Antibody Fv substitutions against rice Os08g0218700

Target, uncharacterized protein Os08g0218700/LOC_Os08g12160 from Oryza sativa subsp. japonica: AKEEKPVVVLPPAAAPGEAPSADAAAFVRSCCDTALQADRDGSSFCYYHLLPYAAFFEGNQVKVAEVAATILSTNLWVYVDQLRKVQGGAGKGDPNLNACVDDFSVAAGENITREALQSLGRLAAAGNGKRSKEDLENAQKWIKGVEKPYNGGIGKASGCEIGYLFTYSDDLPAQKTLGYTFDTASSLINHIKL

Starting Fv, with heavy (HC) and light (LC) chains each numbered sequentially: VH: EVQLVQSGAEVKKPGASVKVSCKASGYTFTSYSIHWVRQAPGQGLEWIGWINPNSGNTYYNEKFQGRATLTADTSTSTAYLELSSLRSEDTAVYYCARHSHLFYWYFDSWGQGTLVTVSS VL: DIVMTQSPDSLAVSLGERATINCKSSKSVLSSEYNKNYLAWYQQKPGQPPKLLIYWASTRESGVPDRFSGSGSGTDFTLTISSLQAEDVAVYYCQQYSKSPTFGQGTKVEIK

In silico complex, binder last:
């Protein structure tokens, strides 16, 4: 089966103008600071973008990682759509853009994304001390797969070179946001305690 | 700690070539691009291009296309700039620099600079 | 390419006084998605490589004194040195990183 887009539904965000409880907000801050403390701008991005979901987390660090991963997967699909639009227009015939479309389409792959999000769901449900190492490794494997296009197509001789995409920056608004959503999800997943 | 250590000063005649090295330490060399920037005496900074040491891919400012060659040796963690067909206006200090983040190319680490003097 | 234009080209300021350096970009360097500007400031003292002072237009790099501040958005940016000290004699460069890096032509700051 090709290119069916499994949509993993984000939990309801807080309504505009509604603040989360102080405890819920503090928990999000703590998770972001712990996972991203070496990168103050990254920690602030984490907090700002996850805060609308604060009521969902209920003190569960894995739910924070699960929402971050869902946001990442959504942004990957948006980015792939943007890349394809450029490929059909301003970037028509650009071999690097073609490689980037291919690489990010693989990274956004339906089956590997579903498996990763299901593993995070099981980790969230299991509770502290009962979480599967295999489920964490599956989520980490997915993150490594998403990373491949960022490193110049590791594993391909002619893979995507991100630096060449800067030519299309005006047509790829999701590109820089994707970097932060990747850093957020990766850091939160790697700080899950079994 | 991130360090970029460059080769020593060079004196060249017009028409010759020069190759400047930049040895990196304190981070994973293949995870960051190396940029080259030059500064003629009393002038501002002029960006030359970048190399991704992992892929070997390069990008050049149009002004230097065809004359500059960027390479990297991952076994020694060393990046190189070769500039050919030298002219007197190529007299400058040449810097290597590392960007601070894959997507955000401001430069938090610079080499000490290599003076290249081109004179007859 | 995004052209970066600084003003003035040189500036003489008495010790302890405010120095103000302007930088204009030919195109907006604002990220609308997270409201950040792709702009950095560097200090370069004679015989030394450039040193990063500020990134994201207003965020000071670690170890940079509080007297250095950056402001502005979109296409217009300012570096302010609130109380010039002798060690601040240098050339200052703005740089955009929205696309391939480009630098302003530099502003030389001297003691009056």
């Amino acid at each position: 089966a090709k290119e069916e887009k499994p949509v993993v539904v984000l939990p309801p965000a807080a309504a505009p103008g509604e603040a989360p409880s102080a405890d819920a907000a503090a928990f999000v801050r703590s998770c972001c600071d712990t996972a991203l403390q070496a990168d103050r701008d990254g920690s602030s991005f984490c907090y700002y973008h996850l805060l609308p979901y604060a009521a969902f987390f209920e003190g569960n660090q894995v739910k924070v990682a699960e929402v971050a991963a869902t946001i990442l997967s959504t942004n990957l699909w948006v980015y792939v759509d943007q890349l394809r639009k450029v490929q059909g227009g301003a970037g028509k015939g650009d071999p690097n853009l073609n490689a980037c479309v291919d690489d990010f389409s693989v990274a956004a792959g339906e089956n590997i994304t579903r498996e990763a999000l299901q593993s995070l769901g099981r980790l969230a449900a299991a509770g502290n001390g009962k979480r599967s190492k295999e489920d964490l490794e599956n989520a980490q494997k997915w993150i490594k797969g998403v990373e491949k296009p960022y490193n110049g197509g590791i594993g391909k001789a002619s893979g995507c070179e991100i630096g060449y995409l800067f030519t299309y920056s005006d047509d790829l608004p999701a590109q820089k946001t994707l970097g932060y959503t990747f850093d957020t999800a990766s850091s939160l997943i790697n700080h899950i305690k079994l | 700690e991130v360090q970029l250590v460059q080769s020593g000063a060079e004196v060249k005649k017009p028409g010759a070539s020069v190759k400047v090295s930049c040895k990196a330490s304190g981070y994973t060399f293949t995870s960051y691009s190396i940029h080259w920037v030059r500064q003629a005496p009393g002038q501002g900074l002029e960006w030359i291009g970048w190399i991704n040491p992992n892929s070997g891919n390069t990008y050049y400012n149009e002004k230097f296309q065809g004359r500059a060659t960027l390479t990297a040796d991952t076994s020694t963690s060393t990046a190189y700039l070769e500039l050919s067909s030298l002219r007197s206006e190529d007299t400058a200090v040449y810097y290597c620099a590392r960007h601070s983040h894959l997507f955000y190319w401001y430069f938090d680490s610079w080499g000490q600079g290599t003076l290249v003097t081109v004179s007859s | 390419d995004i052209v970066m234009t600084q003003s003035p080209d040189s500036l003489a300021v008495s010790l302890g006084e405010r120095a103000t350096i302007n930088c204009k970009s030919s195109k907006s360097v604002l990220s609308s998605e997270y409201n950040k500007n792709y702009l950095a400031w560097y200090q370069q003292k004679p015989g030394q490589p450039p040193k990063l002072l500020i990134y994201w237009a207003s965020t000071r790099e670690s170890g940079v004194p509080d007297r250095f501040s950056g402001s502005g958005s979109g296409t217009d940016f300012t570096l302010t040195i609130s109380s010039l000290q002798a060690e601040d004699v240098a050339v200052y460069y703005c740089q955009q990183y929205s696309k391939s890096p480009t630098f302003g032509q530099g502003t030389k700051v001297e003691i009056k």

All structures and binding outcomes here are computed, and none is measured.

1. The mutant with HC N57K and F103Y is predicted to be a badly compromised binder relative to the starting template. In the template, HC N57 hydrogen-bonds to target E161, and HC F103 lies against target Y150, I162, Q175 and G179. The mutant cannot be placed reliably, so neither substitution can be singled out. Both are dropped.

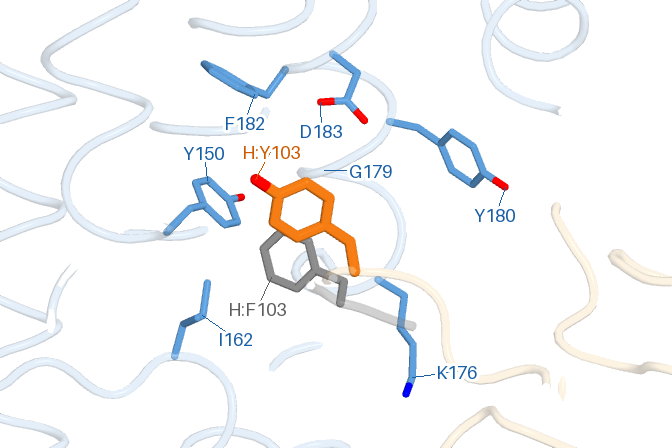
HC F103Y near target Y150, I162 and G179, with the old side chain gray, the new one orange and target residues blue. Only one of the repeated predictions is pictured each time, with dashes for its possible hydrogen bonds; the discussion ignores those that don't recur across predictions.

2. HC S33Y with LC S31Y appears, in the prediction, to boost binding greatly. Neither serine holds a steady contact. HC Y33 now hydrogen-bonds to target E161 and the G163 backbone, while LC Y31 bonds to the target P173 backbone and rests against K176 and T177. Both rings probably fill gaps that serine cannot span, though their contributions are not separated. This becomes the template.

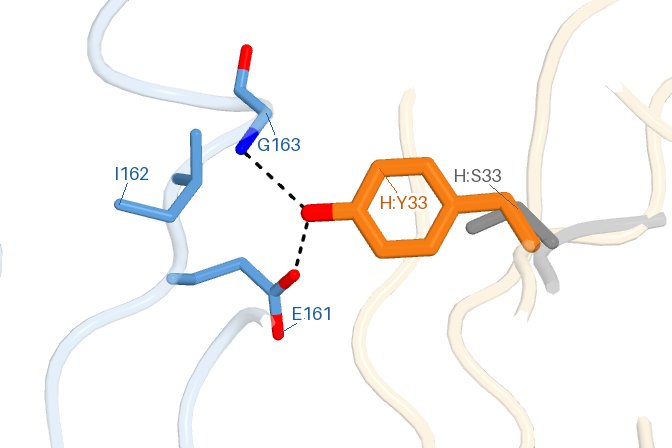
HC S33Y beside target E161, I162 and G163.

3. With HC S55Y, N57M, F103I and W105Q, the binder is expected to bind far less tightly. The substitutions replace hydrogen-bond partners of target E161, along with aromatic rings covering target Y150, I162, G163 and F166. Either loss could matter, but no dependable pose emerges to show which. The template stays.

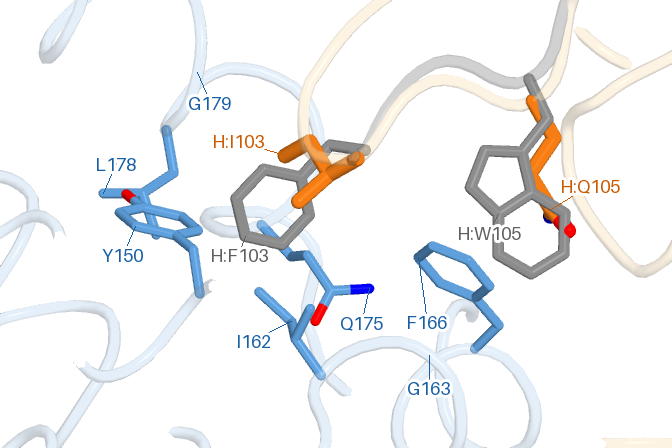
HC F103I and W105Q near target Y150, I162, G163 and F166.

4. The predicted affinity of HC Y33H with LC K36Y, T59N and K99N comes out about even with the template. HC H33 keeps the hydrogen bond to target E161 but loses G163. The lysines' salt bridges to target D41 and D170 disappear, while LC Y36 reaches target F45 and H49, LC N59 bonds to target D41, and LC N99 meets target F166. Gains may offset losses. Nothing carries forward.

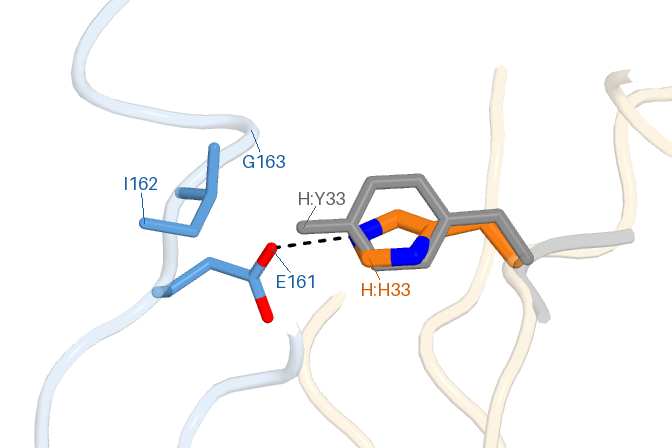
HC Y33H beside target E161 and G163.

5. Here HC S31D with LC E33H, S98Y and S100Y raises predicted binding slightly. LC Y98 turns a glancing contact with target K176 into packing and a bond through its own backbone. LC Y100, unlike the serine, meets target F166 and hydrogen-bonds to T167 and the G163 backbone. The other two positions gain nothing, making the tyrosines the likelier contributors. All four substitutions enter the template.

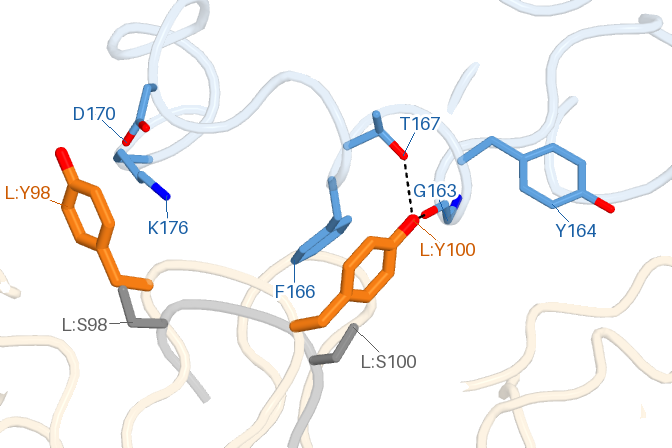
LC S98Y and S100Y near target G163, F166, T167 and K176.

6. HC W50L with LC Y100L produces much looser modelled binding than the template. HC W50 spans target E161, G163 and Y164, whereas leucine reaches only Y164, and HC Y33 also loses its bond to target E161. LC L100 lacks the tyrosine's hydrogen bonds and only grazes target F166. Broad rings plausibly cover the backbone exposed at a glycine better than leucine does. The mutant is discarded.

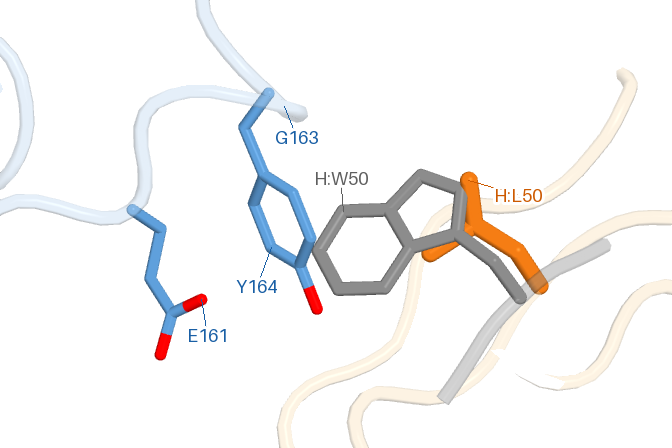
HC W50L beside target E161, G163 and Y164.

7. Mutant LC H33S behaves as a binder roughly equivalent to the template in the prediction. Neither histidine nor serine engages the target steadily, which fits the result, although some contacts shift elsewhere. The histidine stays.

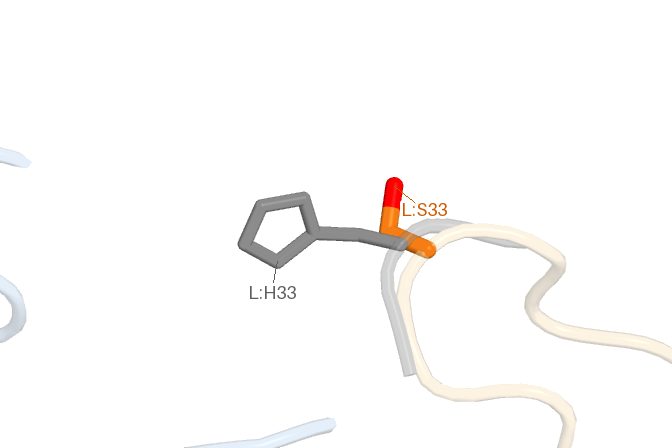
LC H33S, with no target residue close enough to draw.

8. HC L102I with LC H33S and Y34W appears neutral for computed binding. HC I102 keeps the leucine's contacts with target Y150 and I162, and LC position 33 remains unengaged. LC W34 adds target Y180 to the tyrosine's F45, H49 and T177, without evident benefit. The template is unchanged.

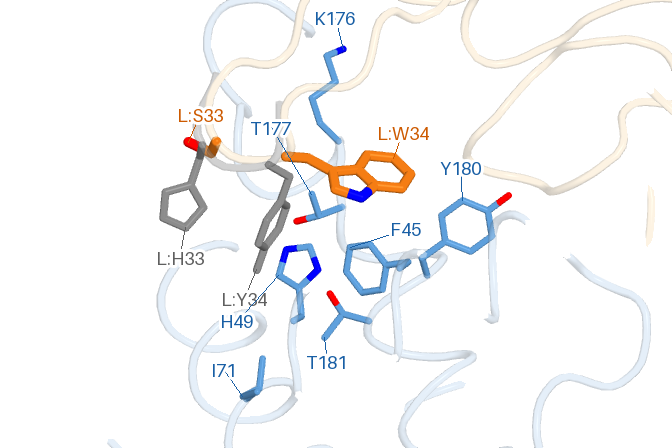
LC Y34W and H33S with target F45, H49, T177 and Y180.

9. With HC W50Q and N57W plus LC Y34N, binding is expected to be far weaker. HC Q50 disengages, and HC W57 covers target E161, G163 and Y164 but lacks the asparagine's hydrogen bond. Neighboring HC T58 and Y59 lose target Y164, while LC N34 gives up target F45 and H49. The relocated tryptophan apparently cannot make up for these losses. None is kept.

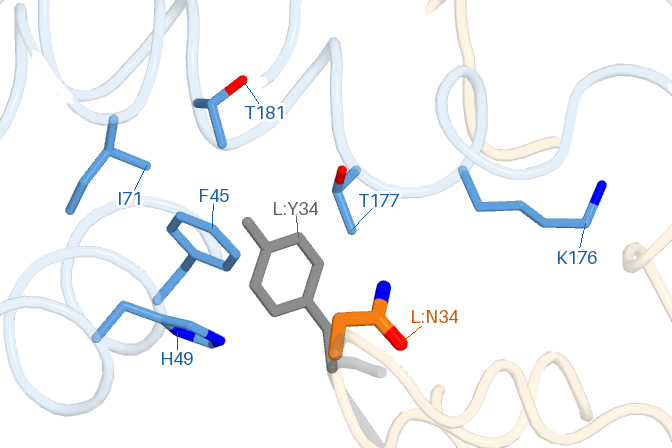
LC Y34N near target F45, H49 and T177.

10. The predicted affinity of HC L102I with LC H33E and Y34W comes out slightly ahead of the template. LC W34 again adds target Y180, HC I102 keeps target I162 but loses Y150, and LC E33 brushes target Y48. Only glutamate in place of serine at LC 33 distinguishes this from mutant 8, and so faint a contact hardly explains the difference. This becomes the template.

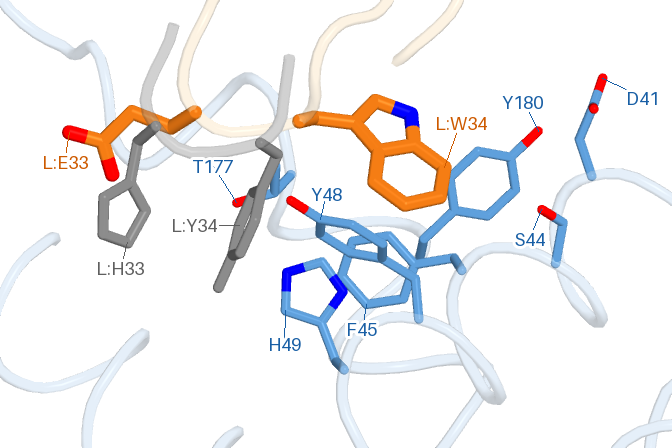
LC Y34W and H33E near target F45, Y48, H49 and Y180.

11. Here LC Y100S keeps predicted binding steady. Serine loses the bond to the target G163 backbone and most contact with F166, so this tyrosine seems dispensable. That points to HC W50L as the main liability in mutant 6, although leucine at LC 100 is not tested alone. The template retains tyrosine.

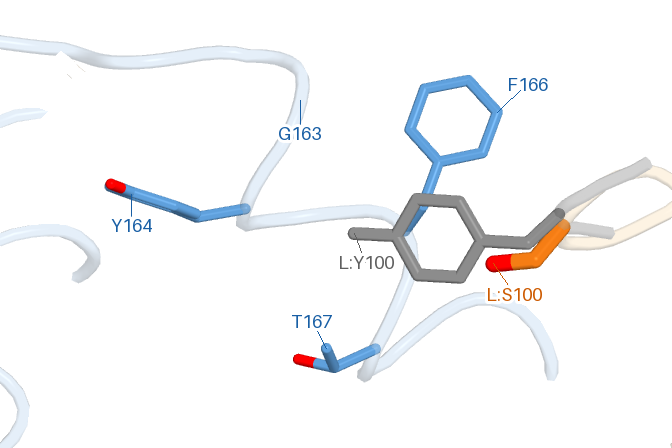
LC Y100S near target G163, F166 and T167.

12. HC N52H with S109Y produces modelled binding equivalent to the template's. HC H52 preserves the asparagine's hydrogen bond to target E161 and adds contact with N151, suggesting that either polar side chain serves. HC position 109 has no lasting contact before or after. Neither substitution is adopted.

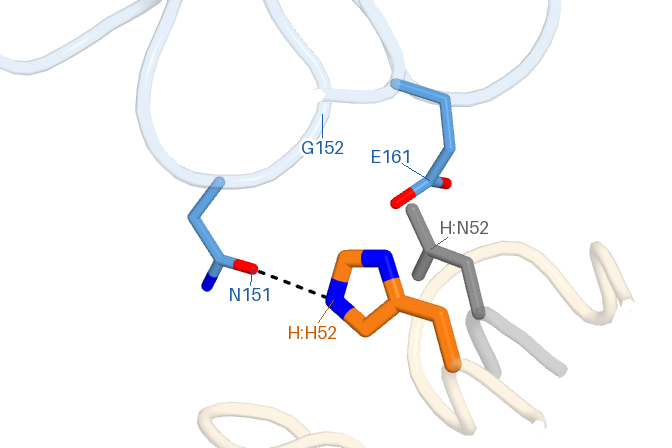
HC N52H beside target N151, G152 and E161.

13. Mutant HC F103L is predicted to behave much like the template. Leucine retains the phenylalanine's contacts with target Y150, I162, Q175 and L178, losing G179. This patch seems to need hydrophobic bulk more than an aromatic ring. The phenylalanine stays.

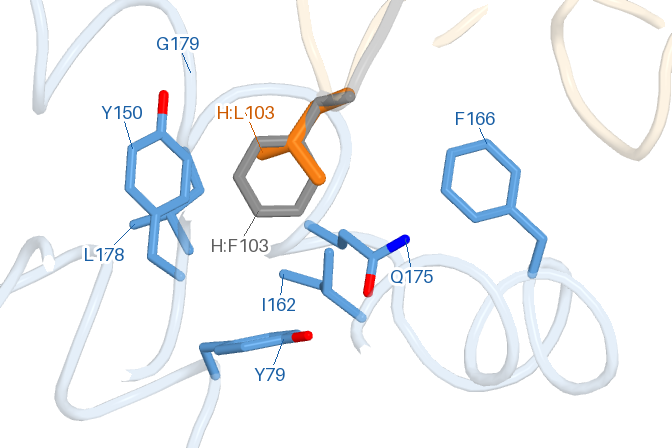
HC F103L among target Y150, I162, Q175 and L178.

14. HC S109Y with LC W34Y appears neutral in the prediction. HC Y109 again finds no steady partner. LC Y34 loses target Y180 but holds F45, H49 and T177, so the smaller ring seems sufficient, as in mutant 8. The template stands.

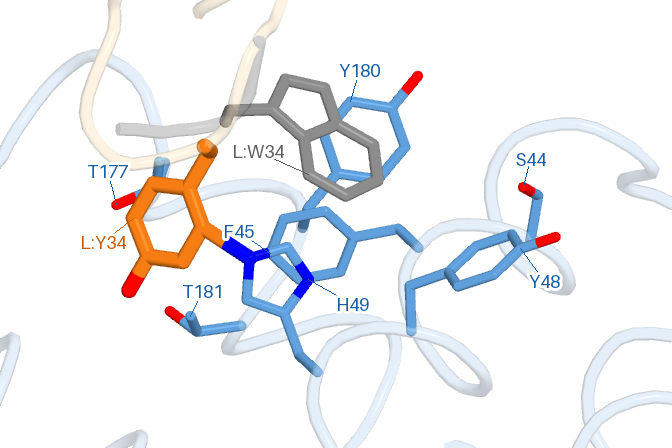
LC W34Y near target F45, H49, T177 and Y180.

The best design is mutant 10, predicted to bind far better than the start, with a confidently modelled interface. It carries HC S31D, S33Y and L102I, and LC S31Y, Y34W, S98Y and S100Y.

Final sequence: VH: EVQLVQSGAEVKKPGASVKVSCKASGYTFTDYYIHWVRQAPGQGLEWIGWINPNSGNTYYNEKFQGRATLTADTSTSTAYLELSSLRSEDTAVYYCARHSHIFYWYFDSWGQGTLVTVSS VL: DIVMTQSPDSLAVSLGERATINCKSSKSVLYSEWNKNYLAWYQQKPGQPPKLLIYWASTRESGVPDRFSGSGSGTDFTLTISSLQAEDVAVYYCQQYYKYPTFGQGTKVEIK

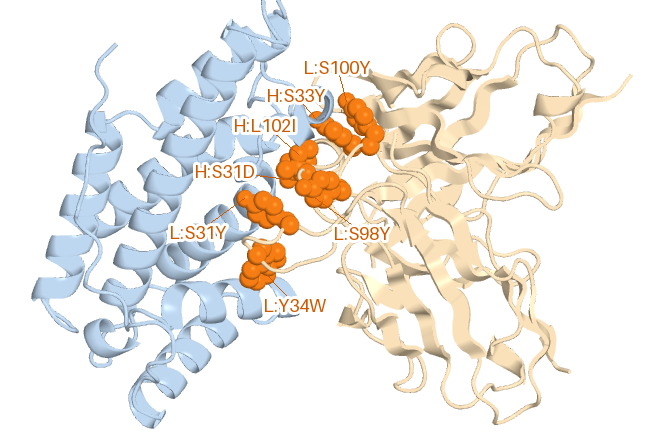
The final complex, with the target pale blue, the binder pale orange and side chains that differ from the start as orange spheres.

The predictions favor aromatic coverage of two target patches, backed by hydrogen bonds. HC Y33 and W50 cover the stretch at target E161, G163 and Y164, while LC Y31 and HC Y104 flank target K176. The one large gain comes from introducing HC Y33 and LC Y31 together. Around target E161, the favored designs keep hydrogen-bond donors at HC 52, 55 and 57.

Elsewhere, the models accept phenylalanine or leucine at HC 103 against target Y150 and I162, and tyrosine or tryptophan at LC 34 against target F45 and H49. LC 33, LC 100 and HC 109 seem to matter little. The predictions argue against shrinking HC W50 or replacing HC N57, and suggest caution with polar groups at HC 103, HC 105 and LC 34, though each warning rests on mutants with several substitutions.